The nanobody covers a patch of a gammaproteobacterial glutaredoxin where a loop runs into a helix. A phenylalanine, a cysteine, a proline and a tyrosine form its largely nonpolar middle, with charged side chains around the rim. All structures and binding effects here are computed, not measured.

Target: MTRVLMYTTGFCPYCSMAKRIFDDLGVLYDEVRIDLDPEKRREMTEISQRRTVPQVFVGDRHIGGCDDTQDALRSGQLKIWLEEIGIHV

Starting nanobody: QWQLVESGGGLVQAGGSLRLSCTASGFTVGDYPMGWYRQTAGNEREWVAFIPRSGRPLYADSVKGRFTISRDNAKNTVYLQMNSLKPEDTAVYYCATWPGRGYDLDIYWGQGTPVTVSS

Predicted starting complex, target first:
């Protein structure tokens, strides 16, 4: 995968915060709204082993939720993972 | 039965202040994440402020530094202190919580309290 993918709901504040991280970096992401499609909720649970939103993927790597994404940003790891899939920030 | 009742909205001049209240019944506000949202005609409700069960409150960029969310567990009430109000803050303000605590499909809304900020 050469993209960032995020599972979200429309009214989750942590989803808004996770989106802002990528917006501030200028990184585009695809969004899967699990509140609009029950099949997508099952999909998220299967691939992430989590029931909460957001769930963030950088390429094939599940990086976790909002706290995990913030931690990855602060540590510099998020930039490394983005560069691994060809996204330069 | 769970209920959220917002109050404190009204007409205020730009630069003024209002304090919104959200009184809960059927549950204890200290046990759940609580949020404030606002809605203008023709748009989706937008997140404004959030107070988690534990940890620091969070704010949308558009209100950061001007709005403060707080909780009074003794009164089972969440507040939104709105300072330095702008005409762009005109909206119906809604209190919300998540019974499942996971921020997924189970959002619970109050009825809303209208705020009008005149220039």

Numbering is sequential along each chain, not by an antibody scheme. Replacements are always in the binder, and each trial starts from the reference, the best design so far.

## Trial 1: positions 50, 58, 102, 107

The replacements are phenylalanine 50 to isoleucine, leucine 58 to methionine, glycine 102 to valine and isoleucine 107 to methionine. The originals cover target Phe11, Pro13, Tyr14 and Met17, with the glycine grazing Thr52 and Val53. The model predicts impaired binding. No reliable pose emerges, and no single change can be blamed.

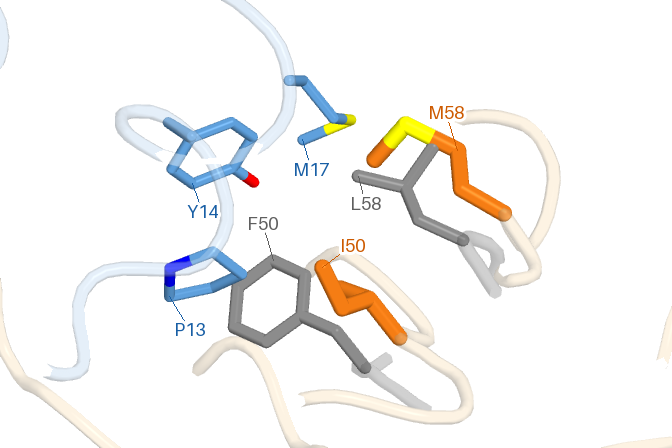
Leucine 58 to methionine and phenylalanine 50 to isoleucine (old gray, new orange) near target Pro13, Tyr14 and Met17 (blue). In every panel, a dashed line is a polar contact in that particular model; the text follows the consensus of the predictions, so the two can differ.

## Trial 2: position 98

Here tryptophan 98 to phenylalanine is examined, at a CDR3 contact with target Pro13. Predicted binding is diminished. The pose is uncertain, but the smaller ring may leave a gap in this setting.

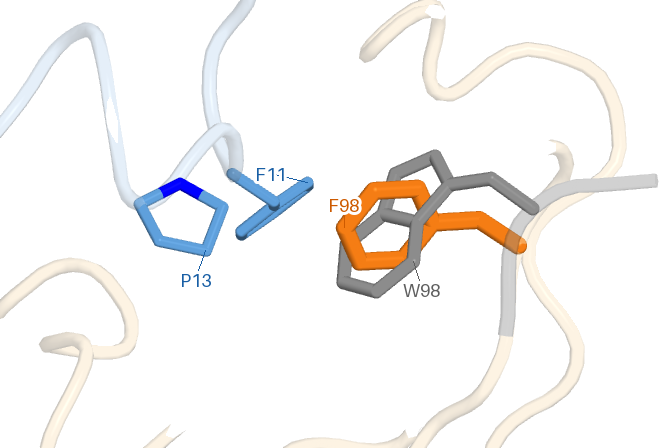
Tryptophan 98 to phenylalanine beside target Phe11 and Pro13.

## Trial 3: positions 50, 98, 103, 104

This trial combines phenylalanine 50 to isoleucine, tryptophan 98 to tyrosine, tyrosine 103 to glycine and aspartate 104 to asparagine. The original rings cover target Cys12, Pro13 and Tyr14, and the aspartate pairs with target Arg41. In the model, the set seems strongly unfavorable. No dependable pose results; losing both packing and a salt bridge could be responsible.

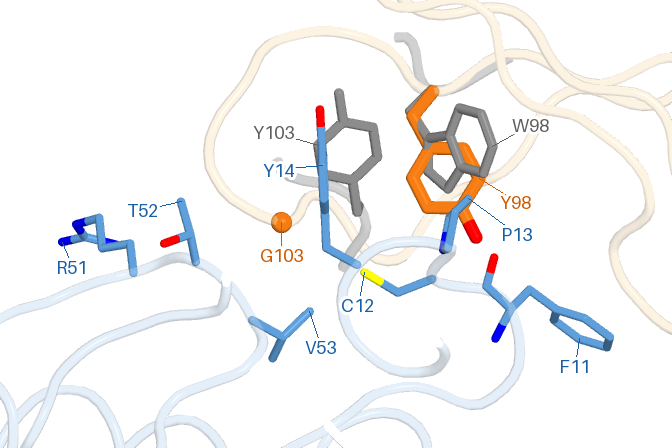
Tyrosine 103 to glycine and tryptophan 98 to tyrosine, overlaid on the earlier pose near target Phe11 through Tyr14.

## Trial 4: position 58

Leucine 58 to isoleucine alters a CDR2 residue resting on target Tyr14 and Met17. It appears beneficial to predicted binding and becomes the reference. Isoleucine keeps both partners, while binder Tyr103 loses its backbone hydrogen bond to target Thr9. The contacts do not explain the gain.

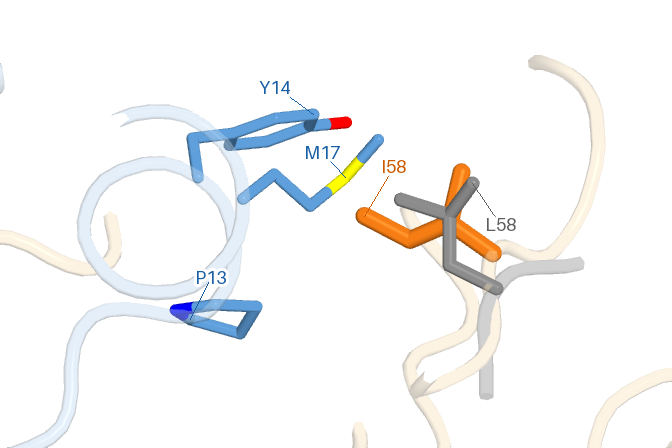
Leucine 58 to isoleucine beside target Pro13, Tyr14 and Met17.

## Trial 5: position 105

Leucine 105 to glutamate changes a CDR3 residue lying against target Asp35 and Arg41; computed binding is greatly diminished. The binder cannot be placed reliably, but repulsion from Asp35 may outweigh any attraction to Arg41.

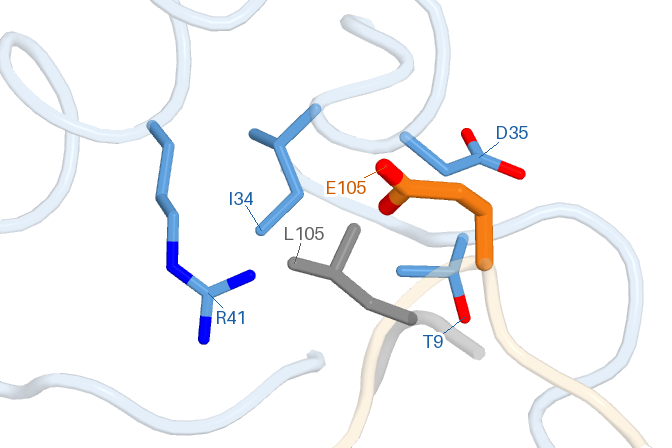
Leucine 105 to glutamate, overlaid on the earlier pose near target Asp35 and Arg41.

## Trial 6: positions 32, 58, 103, 107

Tyrosine 32 to arginine joins isoleucine 58 to leucine, tyrosine 103 to isoleucine and isoleucine 107 to leucine. The first position has no stable partner, while the others cover target Phe11, Cys12, Tyr14, Met17 and Val53. The predicted hold is far looser. No trustworthy pose remains, though losing the ring at 103 is a plausible contributor.

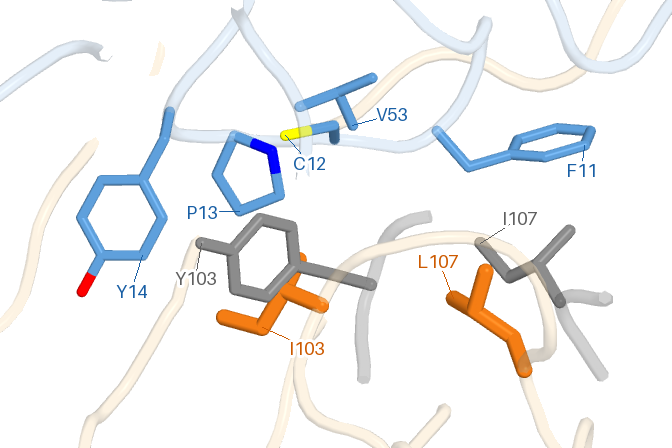
Tyrosine 103 to isoleucine and isoleucine 107 to leucine near target Phe11, Cys12 and Tyr14.

## Trial 7: positions 50, 58, 103, 104

The replacements are phenylalanine 50 to arginine, isoleucine 58 to valine, tyrosine 103 to arginine and aspartate 104 to serine. The first three surround target Tyr14, and the aspartate engages target Thr9 and Arg41. The model returns severely impaired binding, with no settled pose. Two arginines probably suit this nonpolar patch poorly.

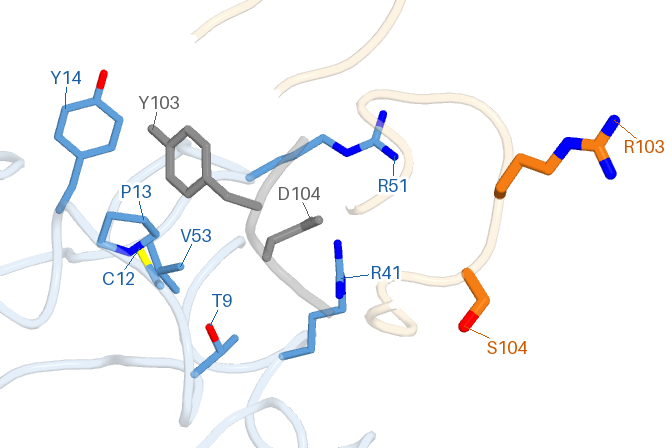
Tyrosine 103 to arginine and aspartate 104 to serine, overlaid on the earlier pose near target Tyr14 and Arg41.

## Trial 8: position 50

Here phenylalanine 50 to tyrosine adds a hydroxyl to a CDR2 ring touching target Pro13 and Tyr14. Predicted binding falls sharply, and the pose becomes unreliable. The hydroxyl may lack room, or be buried without a hydrogen-bond partner.

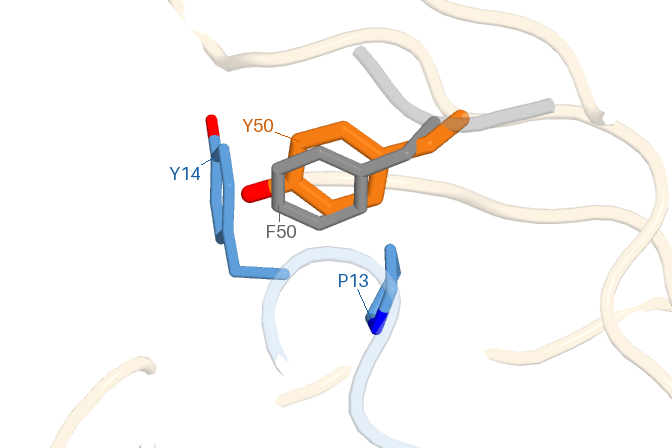
Phenylalanine 50 to tyrosine beside target Pro13 and Tyr14.

## Trial 9: position 105

Leucine 105 to aspartate puts a short acid where leucine meets target Asp35 and Arg41. It seems strongly unfavorable to modelled binding and gives no clear pose. As with glutamate, lost packing and charge repulsion are likely causes.

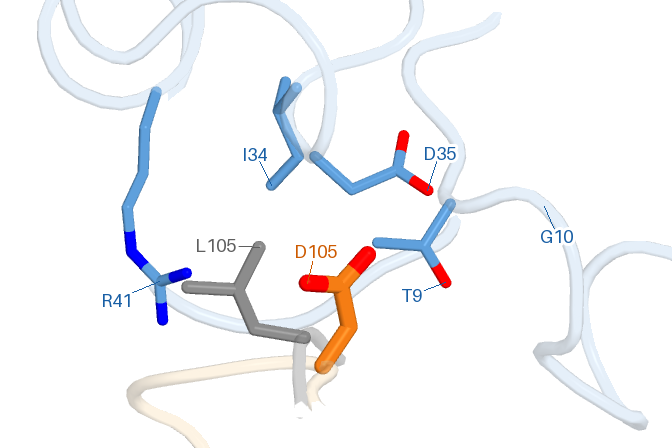
Leucine 105 to aspartate, overlaid on the earlier pose near target Asp35 and Arg41.

## Trial 10: positions 58, 103, 104, 107

Isoleucine 58 to valine accompanies tyrosine 103 to arginine, aspartate 104 to serine and isoleucine 107 to threonine. The old contacts include target Phe11, Tyr14, Met17 and Arg41. The set appears highly detrimental to computed binding. Placement is uncertain, but trading nonpolar surface for polar groups probably contributes.

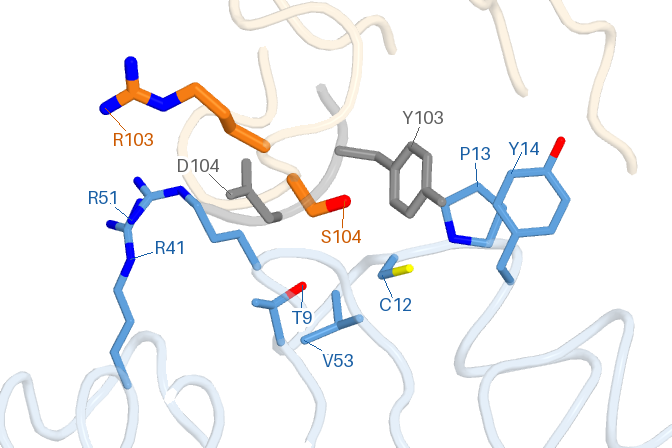
Tyrosine 103 to arginine and aspartate 104 to serine near target Thr9, Tyr14 and Arg41.

## Trial 11: position 107

Isoleucine 107 to valine trims one carbon from a CDR3 contact with target Phe11; predicted binding is greatly diminished. No convincing pose forms, suggesting that isoleucine's extra reach toward the ring matters.

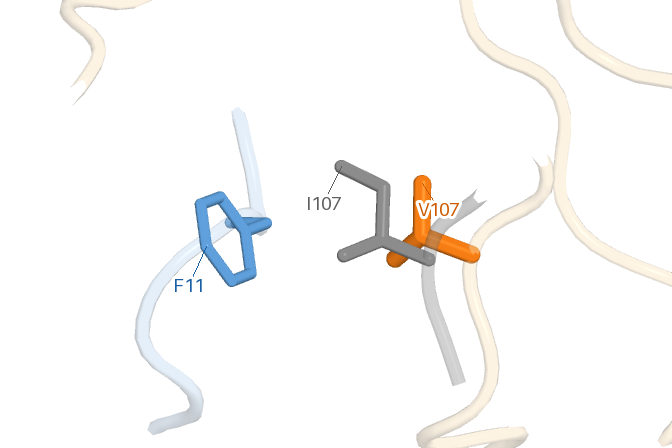
Isoleucine 107 to valine beside target Phe11.

## Trial 12: positions 33, 50, 98, 102

The replacements are proline 33 to aspartate, phenylalanine 50 to methionine, tryptophan 98 to phenylalanine and glycine 102 to leucine. Both old aromatics touch target Pro13, and the phenylalanine also meets Tyr14. The proline and glycine have no lasting partners. The predicted hold is tighter, and all four enter the reference.

Binder Leu102 lies against target Arg41, Thr52 and Val53, and both it and binder Tyr103 form backbone hydrogen bonds to target Thr9. In the binder, Met50 keeps the old partners, Phe98 only brushes target Phe11, and Asp33 stays unengaged. Leucine plausibly fills unused space, though its effect is not isolated. Phe98 alone is unfavorable in trial 2, so context may matter.

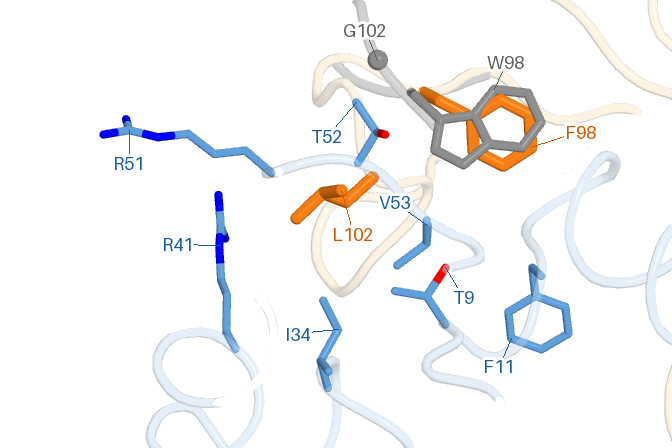
Glycine 102 to leucine and tryptophan 98 to phenylalanine near target Phe11, Arg41 and Val53, with the old binder overlaid on the new pose.

## Trial 13: positions 32, 50, 58, 102

Tyrosine 32 to asparagine, outside the interface, accompanies methionine 50 to phenylalanine, isoleucine 58 to leucine and leucine 102 to glycine. Positions 50 and 58 flank target Tyr14, while 102 reaches target Thr9, Arg41, Thr52 and Val53. The model predicts severely impaired binding.

The pose shifts, and binder Asp33 gains a hydrogen bond to target Tyr14. Glycine merely grazes target Thr52, so the lost leucine contacts probably contribute.

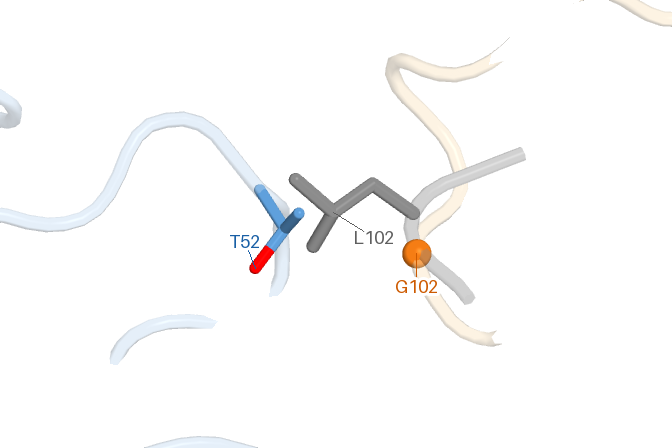
Leucine 102 to glycine near target Thr52, with the old binder overlaid on the new pose.

## Trial 14: positions 30, 50, 102, 103

Here glycine 30 to serine, methionine 50 to phenylalanine, leucine 102 to tyrosine and tyrosine 103 to phenylalanine are examined. The glycine has no regular partner, while the others' contacts include target Thr9, Pro13, Tyr14 and Thr52. Predicted binding is essentially unaffected, and the reference stays.

Binder Tyr102 meets target Arg51 and Thr52. Binder Phe103 keeps the old contacts and adds target Val53, suggesting that the hydroxyl is dispensable.

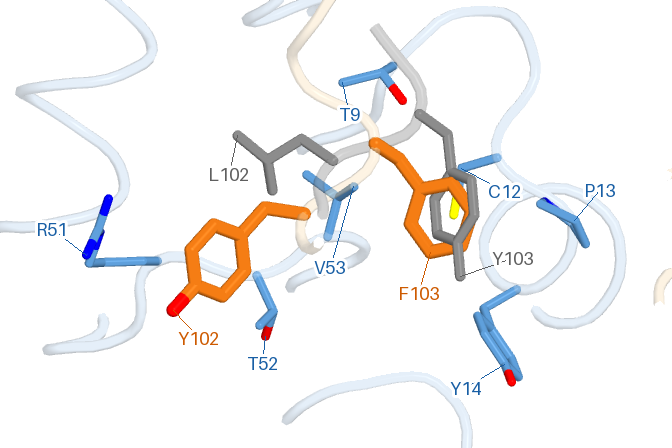
Tyrosine 103 to phenylalanine and leucine 102 to tyrosine near target Tyr14, Arg51 and Thr52.

## Trial 15: position 56

Arginine 56 to proline changes a CDR2 residue with no persistent target contact. It seems about neutral for modelled binding and is not kept. Proline also stays clear of the target, which probably explains the tolerance.

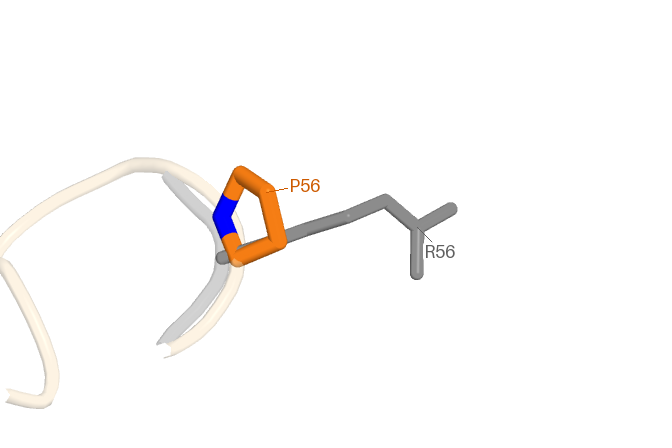
Arginine 56 to proline, with no target residue nearby.

## Trial 16: position 29

Valine 29 to glutamate alters a CDR1 residue away from the interface. It appears highly detrimental to predicted binding. Glutamate gains no partner, yet binder Met50 loses target Tyr14, and binder Leu102 loses target Thr9 and Thr52. The charge may disturb the packing that supports the binding loops.

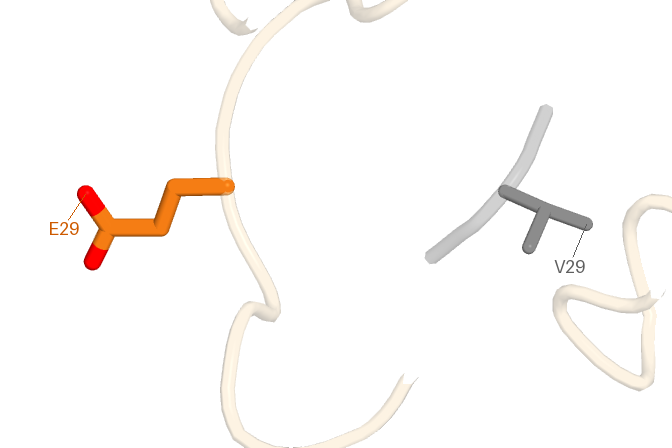
Valine 29 to glutamate, with the old binder overlaid on the new pose and no target residue nearby.

## Trial 17: positions 58, 98, 102, 103

This variant carries isoleucine 58 to tryptophan, phenylalanine 98 to arginine, leucine 102 to aspartate and tyrosine 103 to valine. The originals span the site from target Met17 through Tyr14 to Val53. Computed binding is greatly diminished, with no credible pose. New charges and mismatched sizes probably spoil the fit.

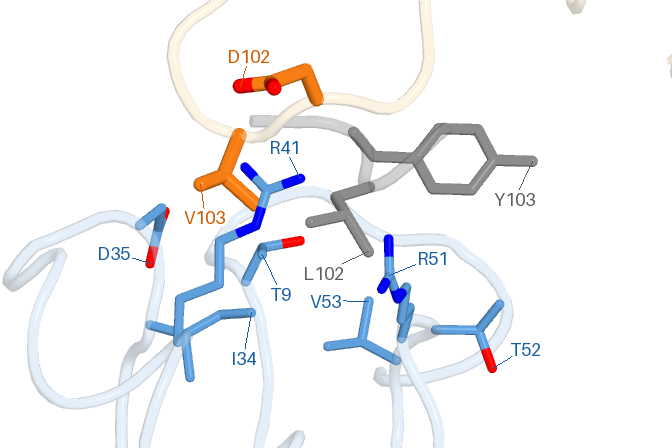
Tyrosine 103 to valine and leucine 102 to aspartate, overlaid on the earlier pose near target Arg41, Thr52 and Val53.

## Trial 18: position 34

Methionine 34 to threonine changes a CDR1 residue without a stable target partner. It leaves the predicted hold tighter and joins the reference.

Threonine also stays off the target, but binder Ile58 gains target Pro13, binder Phe98 settles onto target Phe11, and binder Asp104 meets target Asp35. Meanwhile, binder Met50, Ile58 and Tyr103 lose target Tyr14, Met17 and Thr9, respectively. The benefit is presumably indirect, perhaps through repacking beneath the loops.

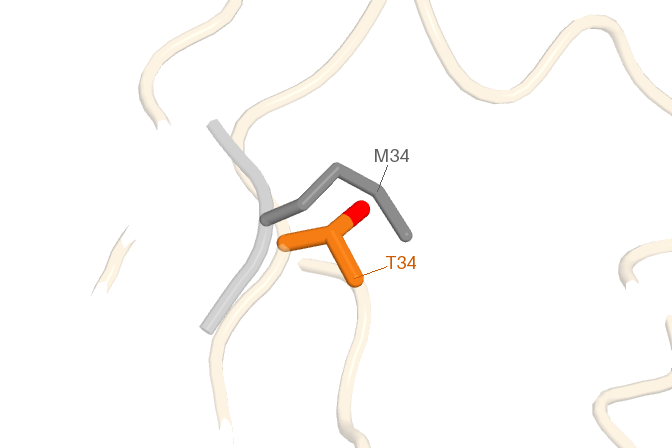
Methionine 34 to threonine, with no target residue nearby.

## Trial 19: position 103

Tyrosine 103 to leucine removes a CDR3 ring spanning target Cys12, Pro13 and Tyr14. The model predicts severely impaired binding. Leucine keeps the first two partners but misses Tyr14. Binder Phe98 also loses target Phe11, and binder Leu102 its bond to target Thr9. A broad ring may brace the whole loop.

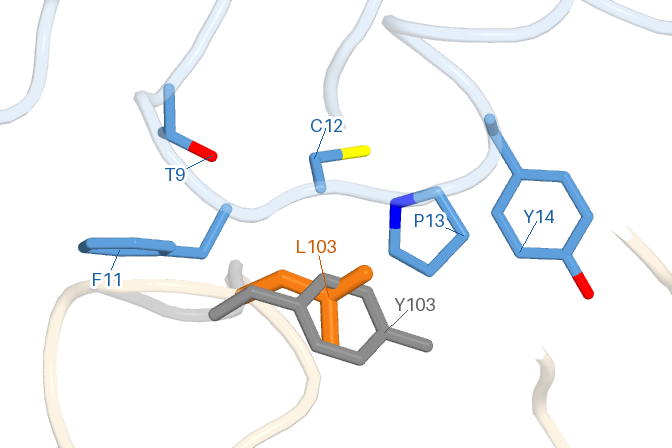
Tyrosine 103 to leucine beside target Cys12, Pro13 and Tyr14.

## What the predictions favor

The best design comes from trial 18 and is predicted to bind far better than the start. It carries Asp33, Thr34, Met50, Ile58, Phe98 and Leu102.

Final nanobody: QWQLVESGGGLVQAGGSLRLSCTASGFTVGDYDTGWYRQTAGNEREWVAMIPRSGRPIYADSVKGRFTISRDNAKNTVYLQMNSLKPEDTAVYYCATFPGRLYDLDIYWGQGTPVTVSS

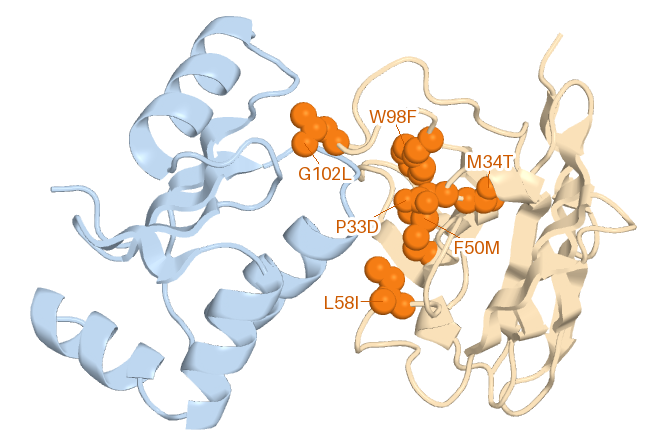
The final complex, with the target pale blue, the binder pale orange and changed side chains as orange spheres.

The predictions favor close nonpolar packing around target Phe11, supplied by binder Tyr37, Phe98, Ile107 and Trp109, with Tyr37 also hydrogen bonding to its backbone. Binder Trp47, Met50, Ile58 and Tyr103 cover target Pro13 and its neighbors. Isoleucine is preferred over leucine at 58, and position 103 favors an aromatic ring. A bulky residue at 102, reaching toward target Thr52, looks useful, although it is only tested alongside other replacements. Behind the interface, threonine is favored over methionine at 34.

The predictions argue against acids at binder positions 29 and 105, tyrosine at 50, valine at 107, losing the ring at 103, and combinations that put charges onto the nonpolar middle of the site.